# Shaping a minibinder for an ArsR family regulator

A tryptophan sits in a loop beside a largely helical surface of the target, an ArsR family transcriptional regulator from Nocardioidaceae. The binder is a 90-residue miniprotein. All structures and binding outcomes here are computational predictions, not measurements.

Target sequence, possibly a single domain: MAYEALDCIGDPTRREILTLLRGGERSVRELTDELPVSQPAVSQHLKVLRGAGLVSSRTEGTRNLYRVDLDGLAGVRAWVDQFWDDALDSFVRYTEEKS

Starting binder: MMSFEEILELFENGSMAELMDFFKELVRNGEVPELKEMIREAAKSGSPEMREKLRFLKEGLEAIYFIMKAYPEAARILEELIEEVEEALQ

The predicted pose of the binder on its target:
Amino acid sequence: MAYEALDCIGDPTRREILTLLRGGERSVRELTDELPVSQPAVSQHLKVLRGAGLVSSRTEGTRNLYRVDLDGLAGVRAWVDQFWDDALDSFVRYTEEKS
Amino acid sequence: MMSFEEILELFENGSMAELMDFFKELVRNGEVPELKEMIREAAKSGSPEMREKLRFLKEGLEAIYFIMKAYPEAARILEELIEEVEEALQ
């Protein structure tokens, strides 16, 4: 799960989509209006993001509204917290030994 | 540390997980200054091929930054590395 989400974040368009969705729910058309890619490309990115657990959607009338998936983001954050604690722990020990 | 050619290949072709692991090891081993120097030396090339590889490096560092920006020390390191690559691309 975390590796799939990380790979999704490697794409700059998908990062921009996530940034826009932090500001609130958006349709495919609303996202496309803010991105330098076609609407079919945005739809495909959303499919990938949803498959990785980073966004979810709900139906409103004839369209879908997308939002960030809080469970998916929490999983990524937990991984990053653990990842950085490991790296930082070595760094802190180094500086303490020099003082 | 990987050679600079190996680092550039990693950033062009590697997975996000591999880039994150590279960043972790760079910090754990205290090798940020060495990478900055390698970037500065590459800036002297000016070749279109080297410029394209530096562009991939910048893109990968920006992706890591997106993930790590809430962590102040990681953010500072990544901002410095990205600035170094931007200067190399001028």

Binder helices 2 and 4 and the following loop make most of the initial contacts. Every swap is in the binder, and each variant is compared with the parent sequence, the best design so far.

## Variant 1

What does K24Y/F66Y do? The pair is computed to be unfavorable, and no reliable binding pose emerges. In the parent sequence, Lys24 rests on target Phe83 and Ala87, and Phe66 on target Ile9 and Arg15. A bulky ring at 24 or an added hydroxyl at 66 could disturb that fit.

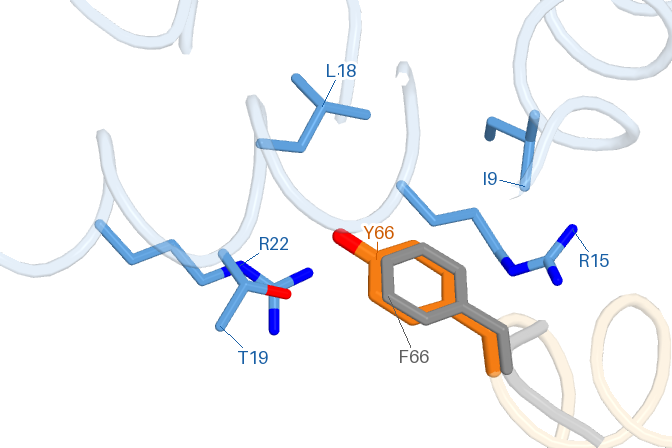
F66Y is shown near target Ile9, Arg15 and Leu18, with the old side chain gray, the new one orange and target residues blue. In every panel, a dashed line is a polar contact in that particular model; a bond that most other predictions lack is treated as absent in the text.

## Variant 2

How does Y71K fare? It is computed to be favorable and joins the parent sequence. Lysine keeps this loop position's packing against target Val80, Asp81 and Trp84, while the hydrogen bond to Asp81 becomes a salt bridge. Its hydrocarbon stem and charged tip probably suit this mixed greasy and acidic patch.

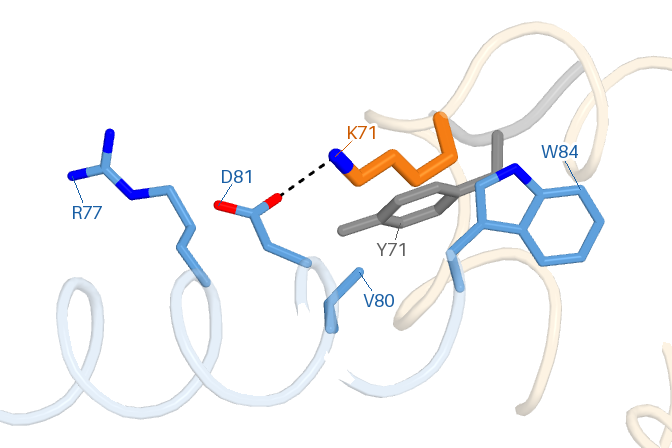
Y71K is shown with target Arg77, Val80, Asp81 and Trp84.

## Variant 3

What follows from A17L/E73R? The computed effect is favorable, and both swaps carry forward. Leu17, in helix 2, keeps alanine's contact with target Tyr3 and also reaches Trp79. Position 73, in helix 5, moves from target Trp84 to Val92. These changes may outweigh the salt bridges that binder Lys24 and Arg28 lose with target Asp86, though neither swap can be credited alone.

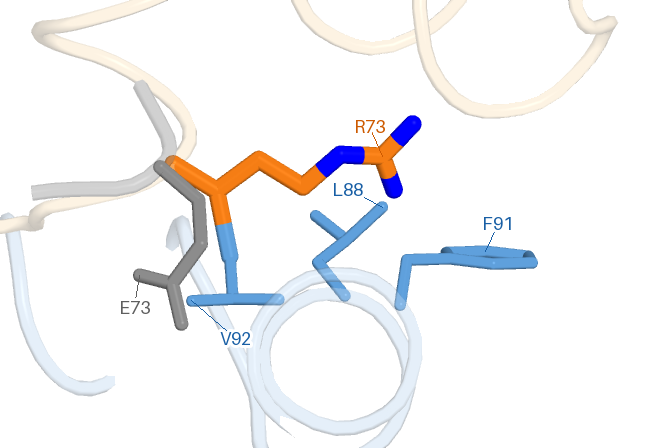
E73R is shown near target Leu88, Phe91 and Val92, with the old binder laid onto the new pose.

## Variant 4

Does P72R change anything? It is computed to be about neutral, so the parent sequence stands. Neither proline nor arginine at this helix 5 position holds a steady contact with the target, and binder Met68 loses its contact with target Val80 at no evident cost.

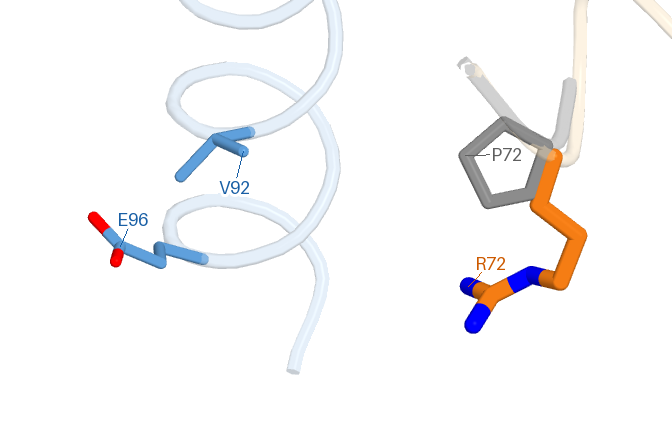
P72R is shown with target Val92 and Glu96.

## Variant 5

What about D21H/S45D/E62D/P72R? Together they are computed to be favorable, and all four enter the parent sequence. His21 packs against target Phe83, which aspartate only grazed, plausibly because a ring suits an aromatic neighbor. Positions 45 and 72 make no lasting contact, and 62 still just brushes target Arg15. Elsewhere, binder Met20 gains target Leu6 and binder Arg73 gains target Arg93. Histidine is a reasonable but unproven explanation.

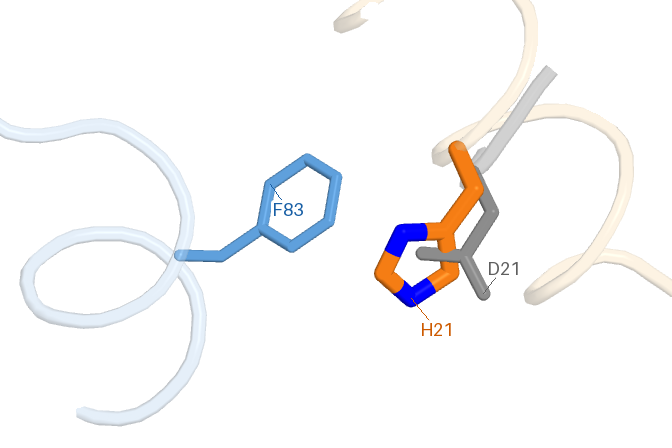
D21H is shown beside target Phe83.

## Variant 6

How does V32A/F66R compare? It is computed to be strongly unfavorable, with no dependable pose. Binder Val32 has no steady target contact, whereas Phe66 covers target Ile9, Arg15 and Leu18. Putting a positive charge among those hydrophobic groups, next to another arginine, is the likelier problem.

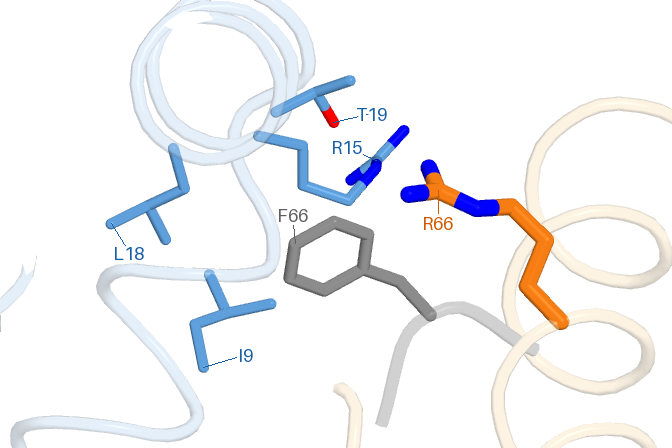
F66R is laid onto the earlier pose, near target Ile9, Arg15, Leu18 and Thr19.

## Variant 7

What is the effect of P33R/K71M? The computation finds it strongly unfavorable and cannot place the binder with confidence. Methionine resembles lysine's stem but cannot form its salt bridge with target Asp81. Binder Pro33 lies outside the interface, though replacing it could affect helix 3.

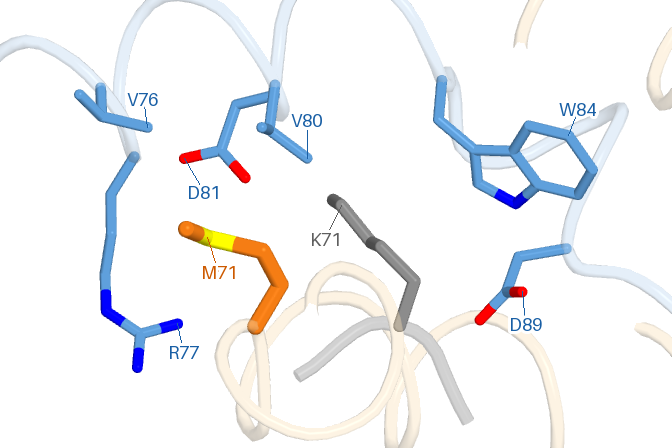
K71M is laid onto the earlier pose, among target residues including Val80, Asp81 and Trp84.

## Variant 8

Does K36Y matter? This helix 3 swap is computed to be unfavorable. Neither side chain touches the target steadily, yet binder Met20, Met68 and Arg73 lose contacts with target Leu6, Phe83 and Arg93, respectively. The effect seems indirect, and the contacts do not reveal its cause.

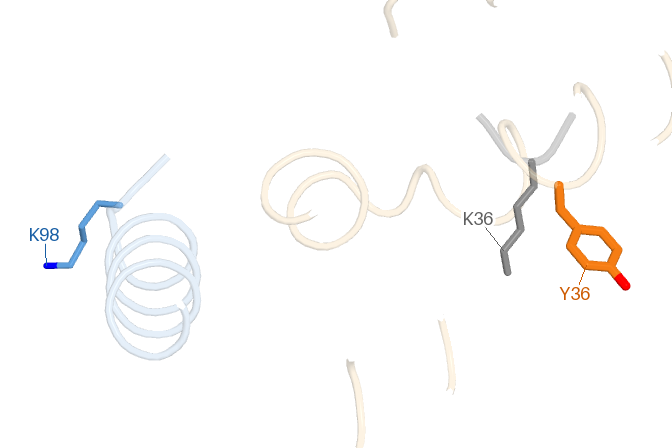
K36Y is shown with target Lys98.

## Variant 9

What happens with M16Q/R73E? The computed result is strongly unfavorable, leaving the pose uncertain. Binder Met16 normally lies against target Leu6, Asp7 and Gly10, with a backbone hydrogen bond to Asp7, and polar glutamine may fill that spot poorly. Glutamate at 73 also reverses a charge beside target Asp89.

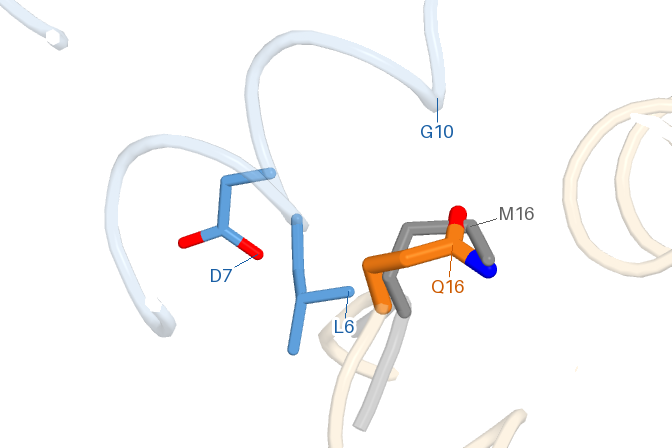
M16Q is shown with target Leu6, Asp7 and Gly10.

## Variant 10

How does D62E/K69I turn out? It is computed to be strongly unfavorable. Position 62 skims target Arg15 either way. Isoleucine removes the loop's like-charge approach to target Arg22 but makes no steady contact itself. Binder Met68 loses target Phe83, and binder Arg73 trades target Arg93 for Phe91. These small changes do not readily explain so large a penalty.

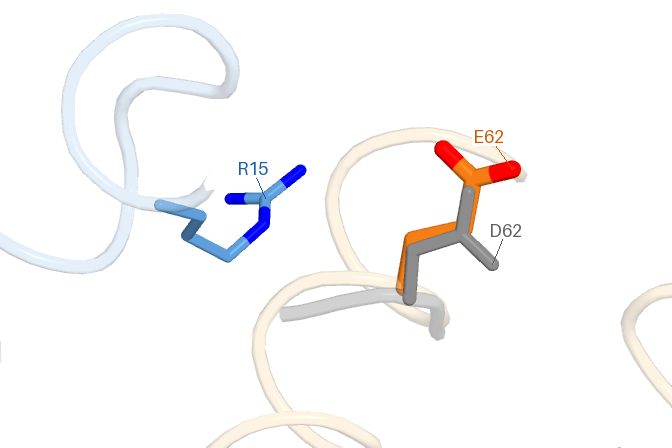
D62E is shown beside target Arg15.

## Variant 11

What comes of E31D/E59K/A70S/K71R? The set is computed to be unfavorable. Binder Ser70 gains a hydrogen bond to target Arg77, and binder Arg71 pairs with target Asp81 and Asp86 and bonds to the Trp84 backbone. Positions 31 and 59 remain peripheral. However, position 71 leaves target Val80, which binder Met68 picks up, and packing on target Leu6, Phe83 and Arg93 thins. The added polar bonds apparently do not compensate.

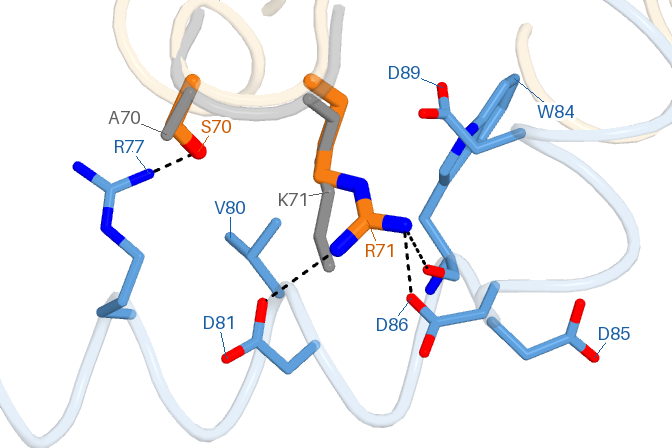
K71R and A70S are shown with target residues including Arg77, Asp81, Trp84 and Asp86.

## Variant 12

Where does L17D/M20Q/M68F/R73Y lead? Its computed outcome is strongly unfavorable, without a trustworthy pose. Binder Leu17 and Met20 together cover target Tyr3, Leu6, Trp79 and Phe83, a greasy surface ill suited to polar replacements. A rigid ring at 68 might crowd target Phe83 and Trp84, and Tyr73 gives up the charge near target Asp89. Any of these could contribute.

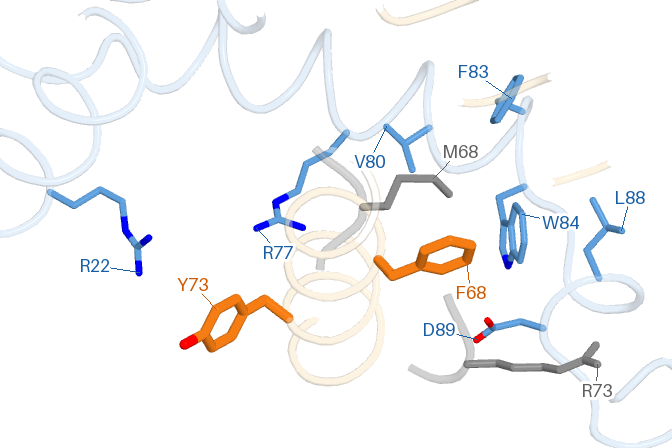
R73Y and M68F are laid onto the earlier pose, near target Phe83, Trp84 and Asp89.

## Variant 13

What does R73E do alone? It is computed to be unfavorable. Arginine packs against target Asp89 and Arg93, whereas glutamate merely brushes Trp84, perhaps because it is shorter and repelled by nearby acids. The penalty is smaller than in variant 9, suggesting that M16Q adds a cost there.

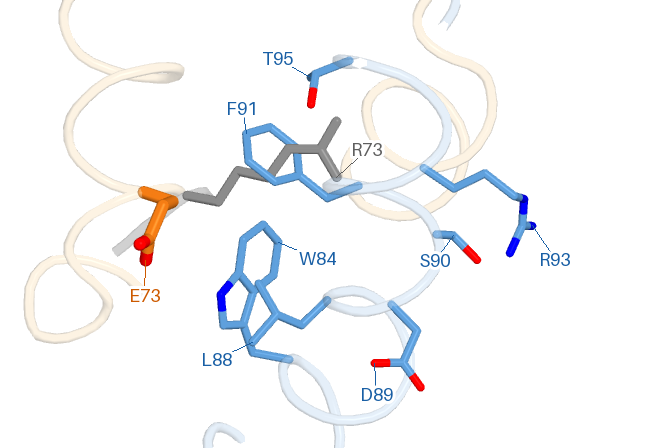
R73E is shown with target residues including Trp84, Asp89 and Arg93.

## Variant 14

How does D62R/F66K/R72M/E84D perform? This combination is computed to be strongly unfavorable, and no convincing complex forms. Binder positions 72 and 84 lack steady target contacts. The other two swaps put positive charges near target Arg15, which may repel them, and remove the ring that covers target Ile9 and Leu18.

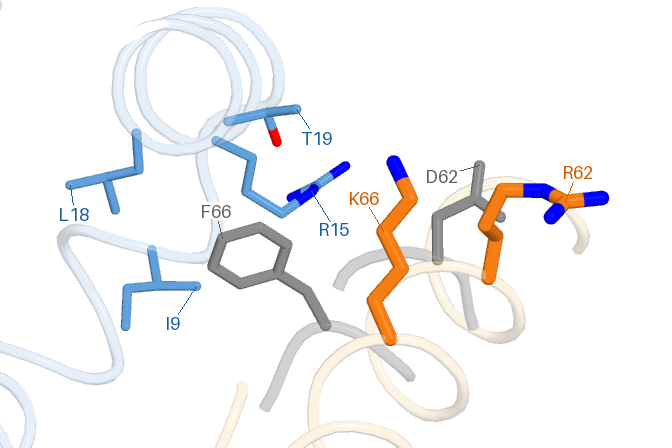
F66K and D62R are laid onto the earlier pose, near target Ile9, Arg15 and Leu18.

## Variant 15

What results from E59D/I67T/A70V/R72K? The computed change is strongly unfavorable, and the binder shifts. Ile67, in helix 4, packs on target Leu6 and Ile9, while threonine instead hydrogen-bonds to target Trp84. Binder Met20 also loses target Trp79. Positions 59, 70 and 72 make glancing contacts at most, so lost hydrophobic packing at 67 is the leading suspect.

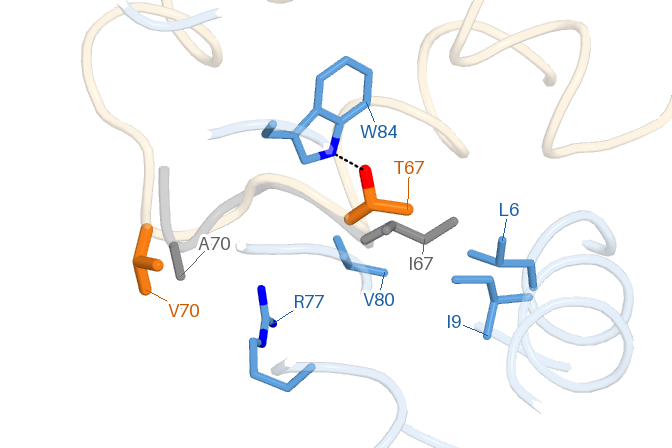
I67T and A70V are shown with target Leu6, Ile9, Arg77, Val80 and Trp84.

## Variant 16

What about K71N/R73G? The pair is computed to be strongly unfavorable, and the pose moves. Asn71 keeps target Trp84 but loses Val80 and the Asp81 salt bridge. Gly73 gives up target Asp89 and Arg93 and only grazes Phe91. Both residues are probably too short to hold the original contacts.

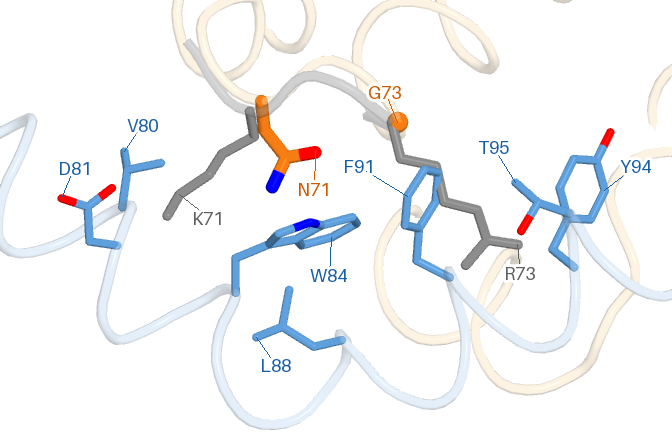
K71N and R73G are shown with target residues including Asp81, Trp84 and Phe91.

## What this target favors

The best design is variant 5, carrying A17L/D21H/S45D/E62D/Y71K/P72R/E73R. It has a confidently modelled interface and is predicted to bind far better than the starting design.

Final binder: MMSFEEILELFENGSMLELMHFFKELVRNGEVPELKEMIREAAKDGSPEMREKLRFLKEGLDAIYFIMKAKRRAARILEELIEEVEEALQ

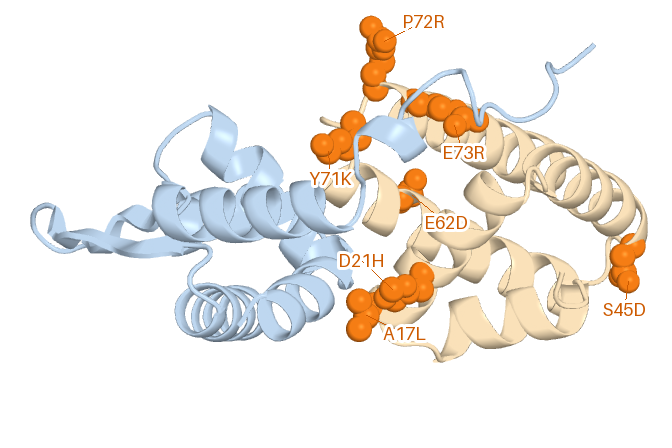
The final complex shows the target in pale blue, the binder in pale orange and side chains that differ from the start as orange spheres.

The predictions favor hydrophobic side chains at binder positions 16, 17, 20, 66, 67 and 68, covering target Tyr3, Leu6, Ile9, Leu18, Trp79 and Phe83. His21 adds a ring against Phe83, while binder Phe23, Lys24, Val27, Met68 and Ala74 surround target Trp84. Much of this evidence comes from combined swaps or unchanged contacts.

The clearest single-swap preferences are lysine over tyrosine at 71, pairing with target Asp81 while packing on Val80 and Trp84, and arginine over glutamate at 73, beside target Asp89 and Arg93.

The predictions argue against polar replacements in the hydrophobic patch, positive charge at 66 near target Arg15, and shortening 71 and 73. Extra hydrogen bonds do not appear to repay lost packing, and even positions outside the interface, such as 36, can carry a cost.